The target is a DUF1659 domain-containing protein from Selenomonas sp.: MVVIPQRSRADDDRAALLRYKGGFIMEAKKEDKTCALKLKCVKGQTESGRDVYTMLTFSHVNPEVADGDMFEVAGLIGRLQEMTVADVVRADSASLVAE

The starting binder is a 126-residue nanobody: QVQLVESGGGLVQAGGSLRLSCAASGRTSSIKVTGWFRQAQGKEREFVATIFIKVNFPYYTNSVKGRFTISRDDATNTVYLQMNSLKPEDTAIYYCAAALSYTDANLDSEGFYSYWGQGTQVTVSS

Modelled complex:
């Protein structure tokens, strides 16, 4: 039986590639983790009044930081500029490699 | 509680580079933000760059983006300001500043920071 564990927030030991036809499953891990903080800002409006967006991207943030700490920093940065911040986005990336 | 000591200032020709250091001592684990301000003769002290320690997130004033890089060495509790492509208008006393908490002040204002170093002179000649 493959019951995919419903693990949504842990580091990726339990999110490793696990489903196979009854055989040994190779464990995988993340390497080369990177993280960016992105602010989706209202840049202006179209002639019809729809918002036009731009992304302010801040690369090389610590990928191990909790979402709450990241969100707090985004608030501090958002106050330093005039555009309305519509969304705060955390973008994480990693390579998957065999153990 | 927290003491900050700057070093690395000096005289350099335009186009040159310097690396400033800000060594922190005392209750360094409580520091959330460390940054740099500068004051040219006859002018008010102005924000240069800061780094959120835990997040490892740098923030720069527009005039130094692409030329200056702020970074941290966790092992030594030292924040660095690498200054490349220096211009005469970068001439100033550079101050390290630290905050142990986030406040309602703006990150680029002096009032955000509670601890200050003594300053180190940077002089860029043409």
């Amino acid at each position: 039986m493959v019951v995919i564990p419903q693990r949504s927030r842990a580091d990726d030991d339990r999110a490793a590639l696990l489903r196979y036809k009854g055989g040994f499953i190779m464990e995988a891990k993340k390497e080369d983790k990177t993280c960016a903080l992105k602010l989706k800002c209202v840049k202006g409006q179209t002639e019809s009044g729809r918002d036009v967006y731009t992304m302010l991207t801040f690369s090389h943030v610590n990928p191990e930081v909790a979402d709450g700490d990241m969100f707090e920093v985004a608030g501090l940065i958002g106050r330093l500029q005039e555009m309305t911040v519509a969304d705060v986005v955390r973008a994480d990336s990693a390579s998957l490699v065999a153990e | 509680q927290v003491q900050l000591v700057e070093s690395g200032g000096g005289l350099v020709q335009a186009g040159g580079s310097l690396r400033l250091s800000c060594a922190a001592s005392g209750r360094t684990s409580s520091i959330k933000v460390t940054g740099w301000f500068r004051q040219a003769q006859g002018k008010e002290r102005e924000f240069v760059a800061t780094i959120f320690i835990k997040v490892n997130f740098p923030y720069y004033t527009n005039s130094v983006k692409g030329r200056f890089t702020i970074s941290r060495d966790d092992a030594t509790n030292t924040v660095y300001l690498q200054m490349n492509s220096l211009k005469p208008e970068d001439t100033a006393i550079y101050y390290c500043a630290a905050a142990l908490s986030y406040t309602d002040a703006n990150l680029d204002s002096e009032g955000f920071y509670s601890y200050w170093g003594q300053g180190t002179q940077v002089t860029v000649s043409s």

The site combines a helical face (D69, M70, E72, V73, L76, I77, R79, L80) with strand residue F58 and loop residues H60, V61, N62 and V65. The nanobody's CDR2 meets the loop, strand and helix, while its CDR3 lies against the helix. Numbering is sequential along each chain, not by an antibody scheme.

All structures and outcomes here are computed predictions, not laboratory measurements. Each mutant is compared with the parent, the best design up to that point.

## Mutant 1: D104 and F112

D104->S and F112->D, both in CDR3, are predicted to impair binding severely. In the parent, D104 only grazes the target's R79, while F112 rests on target L76. The mutant cannot be placed reliably. A carboxylate is a poor partner for leucine, but either mutation could be responsible.

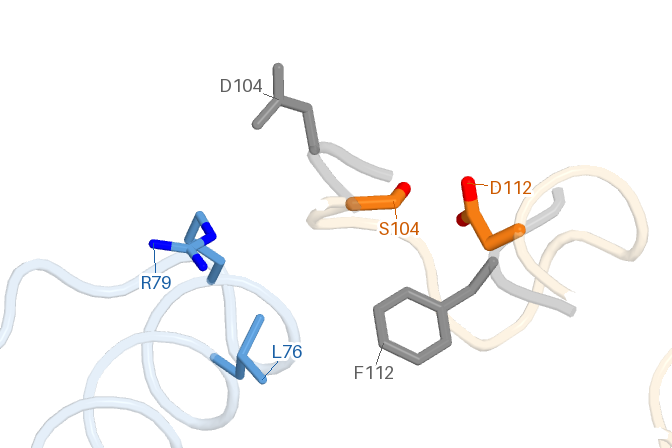
D104->S and F112->D near target L76 and R79, with old side chains gray, new ones orange and target residues blue. Only one of the repeated predictions is pictured each time, with dashes for its possible hydrogen bonds; the description keeps to bonds found in a majority of the models.

## Mutant 2: Y102 and L107

With Y102->W and L107->V in CDR3, predicted binding is reduced. Y102 lies against target E72 and L76, and L107 against target L80. The larger ring may not fit, or valine may fall short, but the pose is too uncertain to tell.

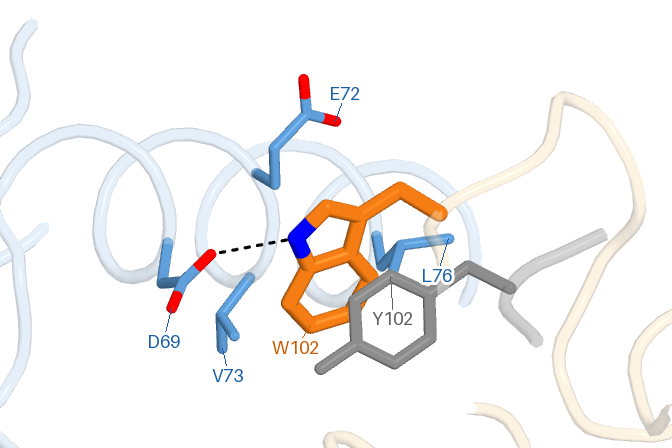
Y102->W with target D69, E72, V73 and L76.

## Mutant 3: D108

D108->N in CDR3 is predicted to be neutral. Aspartate and asparagine both just brush target L80, so the charge seems to matter little here. The parent stays.

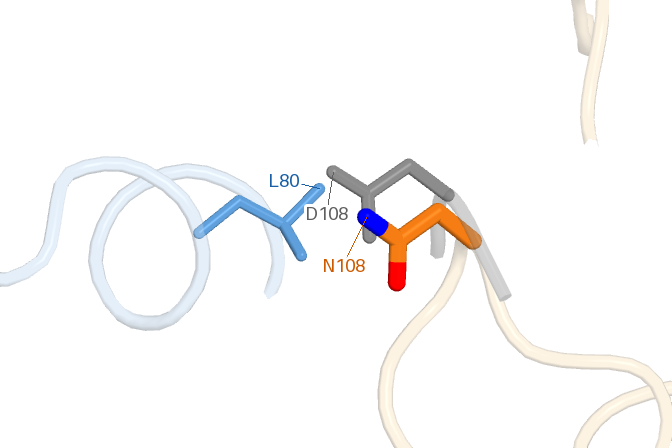
D108->N beside target L80.

## Mutant 4: N56 and F57

The CDR2 pair N56->L and F57->R ranks far lower. N56 hydrogen-bonds to the backbone of target H60, and F57 nestles among target F58, V61, V73 and I77. No dependable pose emerges. Leucine has no side-chain hydrogen-bonding group, and arginine brings charge to a hydrophobic patch, so both are plausible liabilities.

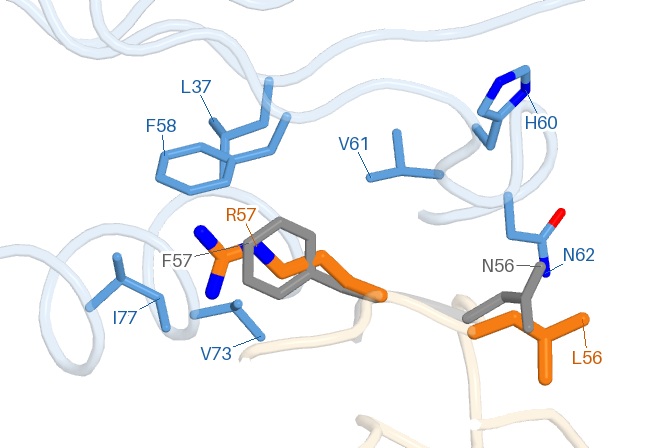
N56->L and F57->R laid onto the parent's pose, with target L37, F58, H60, V61, N62, V73 and I77.

## Mutant 5: Y102 and L107

Y102->A with L107->P is predicted to be deleterious. Alanine lacks the ring that covers target E72 and L76, while proline replaces a contact with target L80 and constrains the CDR3 backbone. Either could explain why the placement becomes uncertain.

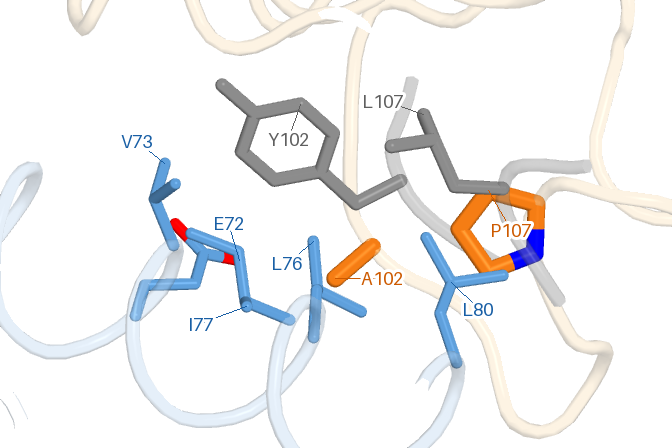
Y102->A and L107->P with target E72, V73, L76, I77 and L80.

## Mutant 6: K54

K54->H in CDR2 is predicted to impair binding. The lysine forms a salt bridge with target D69, and its backbone hydrogen-bonds to target N62. Histidine is shorter and mostly uncharged, so it probably cannot keep the salt bridge, although there is no trustworthy pose to confirm this.

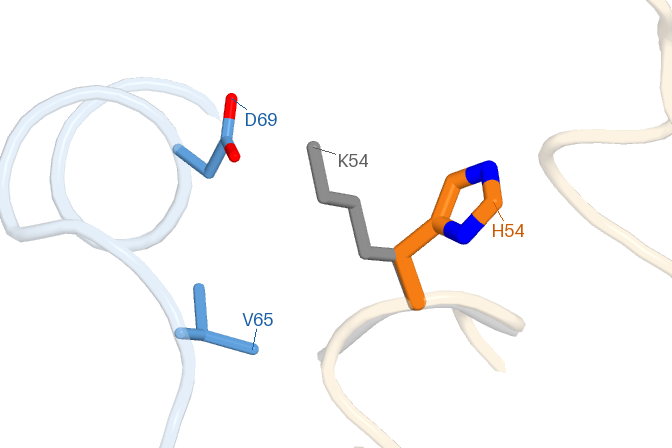
K54->H laid onto the parent's pose, with target V65 and D69.

## Mutant 7: N56 and A105

Combining N56->Q in CDR2 with A105->F in CDR3 reduces predicted binding. Glutamine would move the amide that meets the target's H60 backbone, and phenylalanine adds bulk where the backbone of A105 bonds to target R79. With the binding mode unresolved, neither can be singled out.

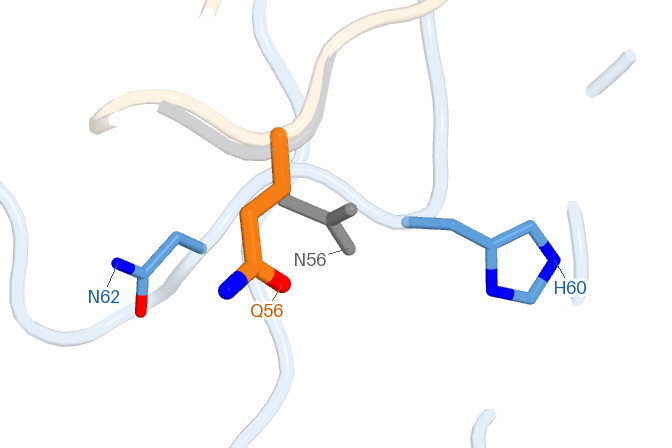
N56->Q with target H60 and N62.

## Mutant 8: D104

D104->G in CDR3 ranks lower and yields no convincing pose. The aspartate's marginal contact with target R79 hardly explains that. Glycine may loosen the loop, or the negative charge, also absent from the serine of mutant 1, may help near the arginine.

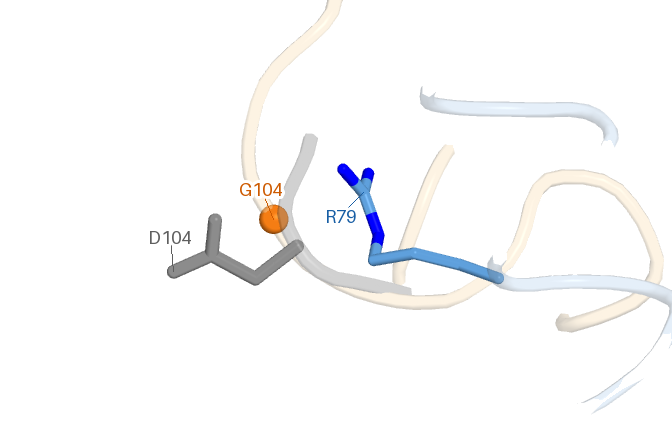
D104->G beside target R79.

## Mutant 9: N106

N106->L in CDR3 is predicted to improve binding. Asparagine contacts target L80, whereas leucine reaches both L80 and R79. A nonpolar side chain probably suits that leucine and the arginine's aliphatic stem better than an amide does. In CDR2, V55 also picks up target D69, and F57 picks up target L37. This mutant becomes the parent.

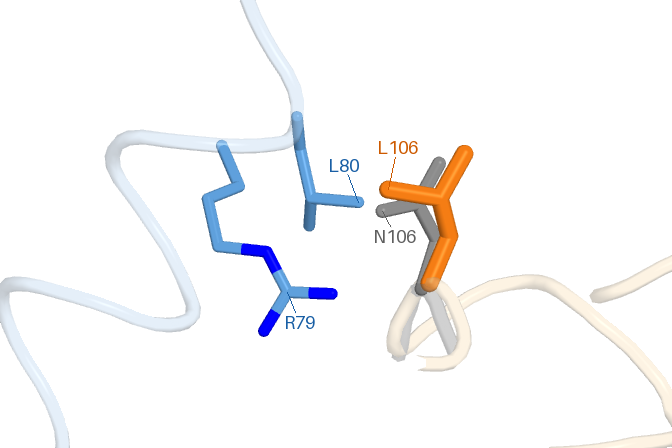
N106->L with target R79 and L80.

## Mutant 10: V55

V55->L in CDR2 is predicted to be strongly beneficial. Leucine keeps the backbone hydrogen bond with target N62 and the contacts with V65 and V73, and trades D69 and M70 for V61. Its longer reach may fill the hydrophobic space between the target's loop and helix better.

The binder's other residues adjust: Y102 gains target V73, N56 loses its contact with target N62, and F57 leaves target L37 and V61. The new parent carries L55 and L106.

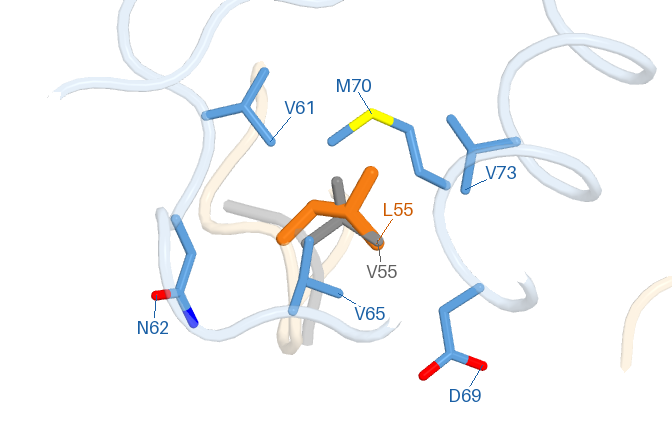
V55->L with target V61, N62, V65, D69, M70 and V73.

## Mutant 11: F52

Predicted binding falls sharply with F52->Y in CDR2. The phenylalanine sits against target V73, L76 and I77, all nonpolar. The mutant's placement is unreliable, but the added hydroxyl would plausibly be crowded there or buried without a partner.

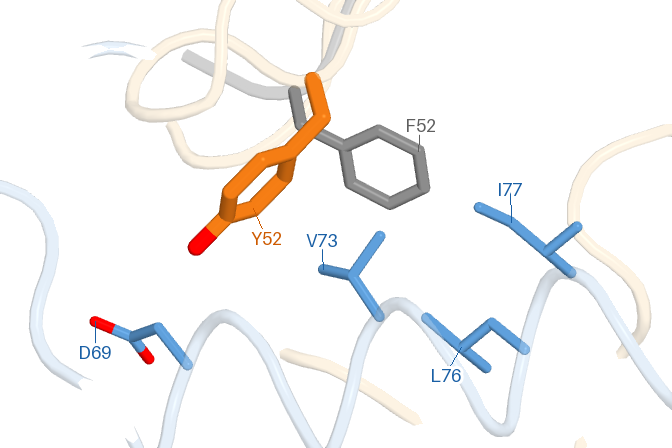
F52->Y with target D69, V73, L76 and I77.

## Mutant 12: K54 and Y59

K54->Y and Y59->H, both in CDR2, are predicted to be highly deleterious. Tyrosine cannot reproduce the lysine's salt bridge to target D69, and histidine offers a smaller, more polar ring to target I77 and L80. No clear pose remains. The result agrees with K54->H, though the second mutation may contribute.

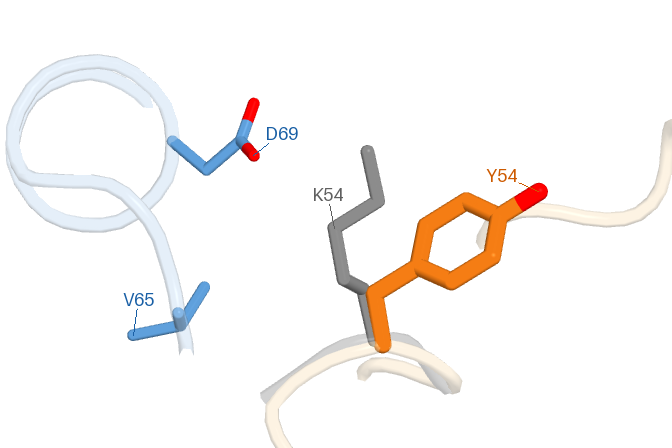
K54->Y laid onto the parent's pose, with target V65 and D69.

## Mutant 13: D108

On the current parent, D108->N leaves predicted binding essentially unchanged. This CDR3 position now rests more fully against target L80, and the similarly shaped amide does so too. The parent keeps its aspartate.

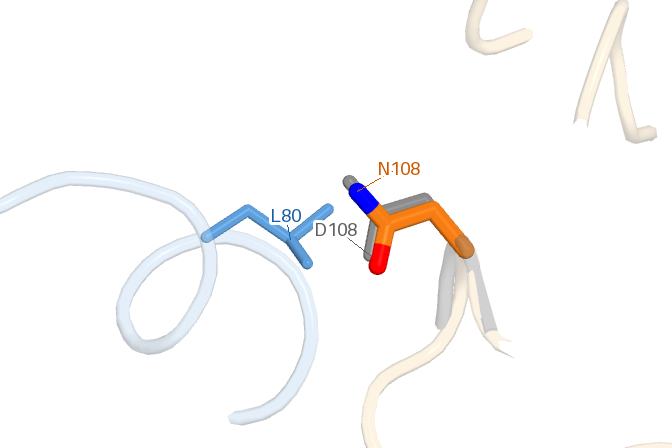
D108->N against target L80.

## Mutant 14: F52

F52->M in CDR2 ranks much lower. Methionine holds on to target V73 but loses L76 and I77, suggesting that a flexible chain cannot stand in for the flat ring.

The surrounding interface shifts as well. The binder's K32 takes over the salt bridge to target D69 from K54, and L55 and Y102 also meet D69, while F57 loses target V73 and Y59 loses target I77. The new polar contacts apparently do not make up for the lost hydrophobic ones.

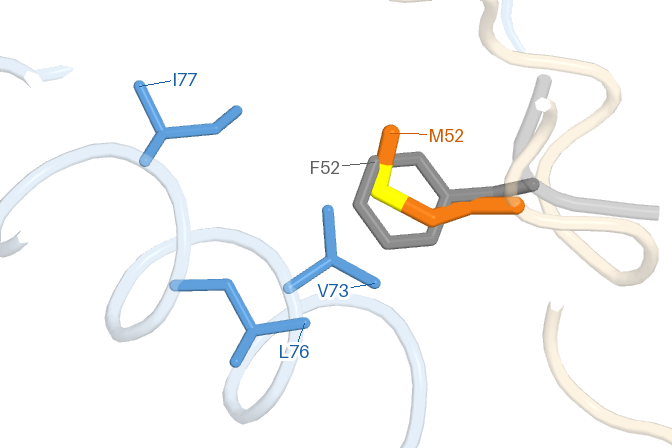
F52->M with target V73, L76 and I77.

## Mutant 15: F57 and Y59

With F57->V and Y59->W in CDR2, predicted binding is improved. Valine keeps target F58, gives up V73 and I77, and gains V61. Tryptophan keeps target I77 and L80 and extends to F58. The smaller residue may make room for the larger, though neither is tested alone.

Elsewhere, L55 exchanges target V61 for M70, and N56 regains its hydrogen bond to the target's H60 backbone. In CDR3, A105 loses its backbone bond to target R79, and F112 comes away from target L76. Both mutations pass into the parent.

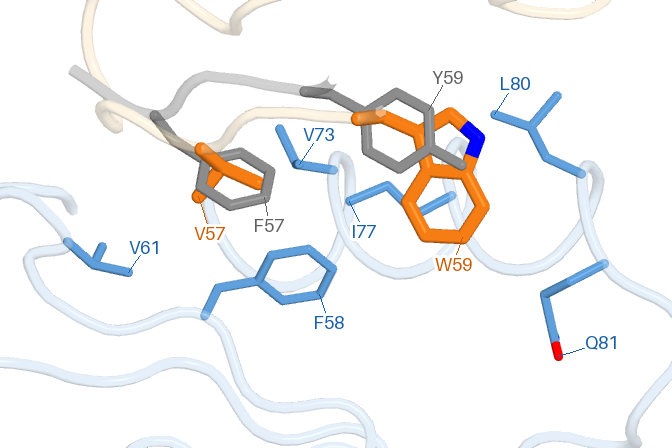
F57->V and Y59->W with target F58, V61, V73, I77, L80 and Q81.

## Mutant 16: F52 and A105

F52->Y in CDR2 with A105->V in CDR3 is predicted to weaken binding greatly. Tyrosine still touches target V73, L76 and I77, and valine, like alanine, only skims target R79, so the contacts do not explain the drop. The hydroxyl is the likelier cause, since F52->Y alone also ranks far lower in mutant 11.

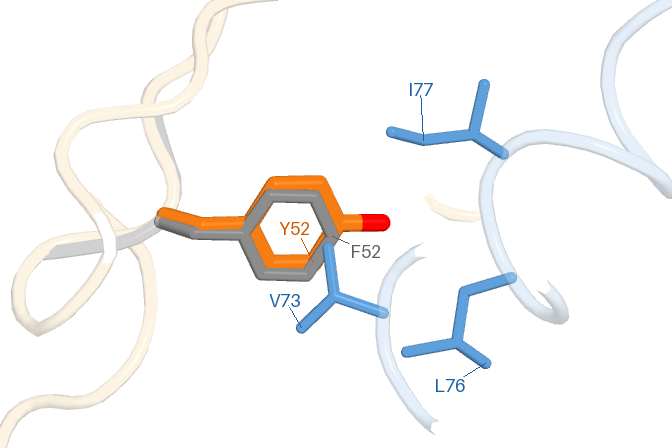
F52->Y against target V73, L76 and I77.

## The final design

The best design is mutant 15, carrying V55->L, F57->V, Y59->W and N106->L. It ranks far above the start, and its interface is predicted with confidence.

Its sequence is: QVQLVESGGGLVQAGGSLRLSCAASGRTSSIKVTGWFRQAQGKEREFVATIFIKLNVPWYTNSVKGRFTISRDDATNTVYLQMNSLKPEDTAIYYCAAALSYTDALLDSEGFYSYWGQGTQVTVSS

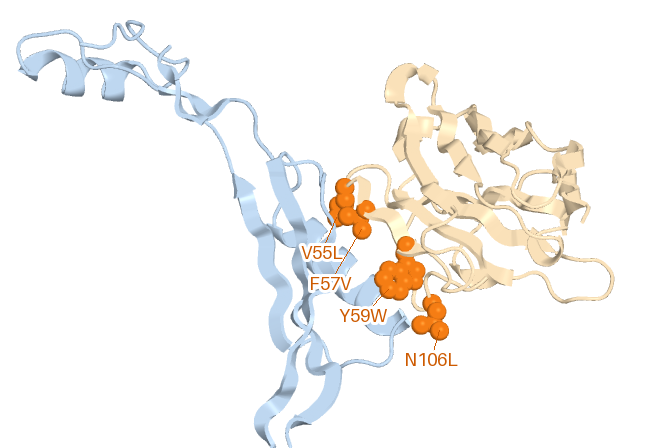
The final complex, with the target pale blue, the binder pale orange and side chains that differ from the start as orange spheres.

## What the target wants

The predictions favor close hydrophobic cover from CDR2. They prefer phenylalanine at binder position 52 against target V73, L76 and I77, and leucine at 55 against V65, M70 and V73. As a pair, a small nonpolar V57 and a large aromatic W59 suit the patch formed by target F58, V61, I77 and L80.

Polar contacts border this core. The binder's K54 pairs with target D69, the backbones of K54 and L55 bond to target N62, and N56 bonds to the target's H60 backbone.

In CDR3, the predictions favor leucine at 106 against target R79 and L80. They also support keeping D104, whose backbone bonds to R79 in the final design. Y102 and L107 cover more of the helix and seem worth retaining, though they are only mutated together. Position 108 accepts aspartate or asparagine.

The predictions argue against tyrosine or methionine at 52, loss of the lysine at 54, and glycine at 104. More tentatively, because the evidence comes from double mutants, they discourage replacing N56 or putting charge against the target's hydrophobic face from positions 57 and 112.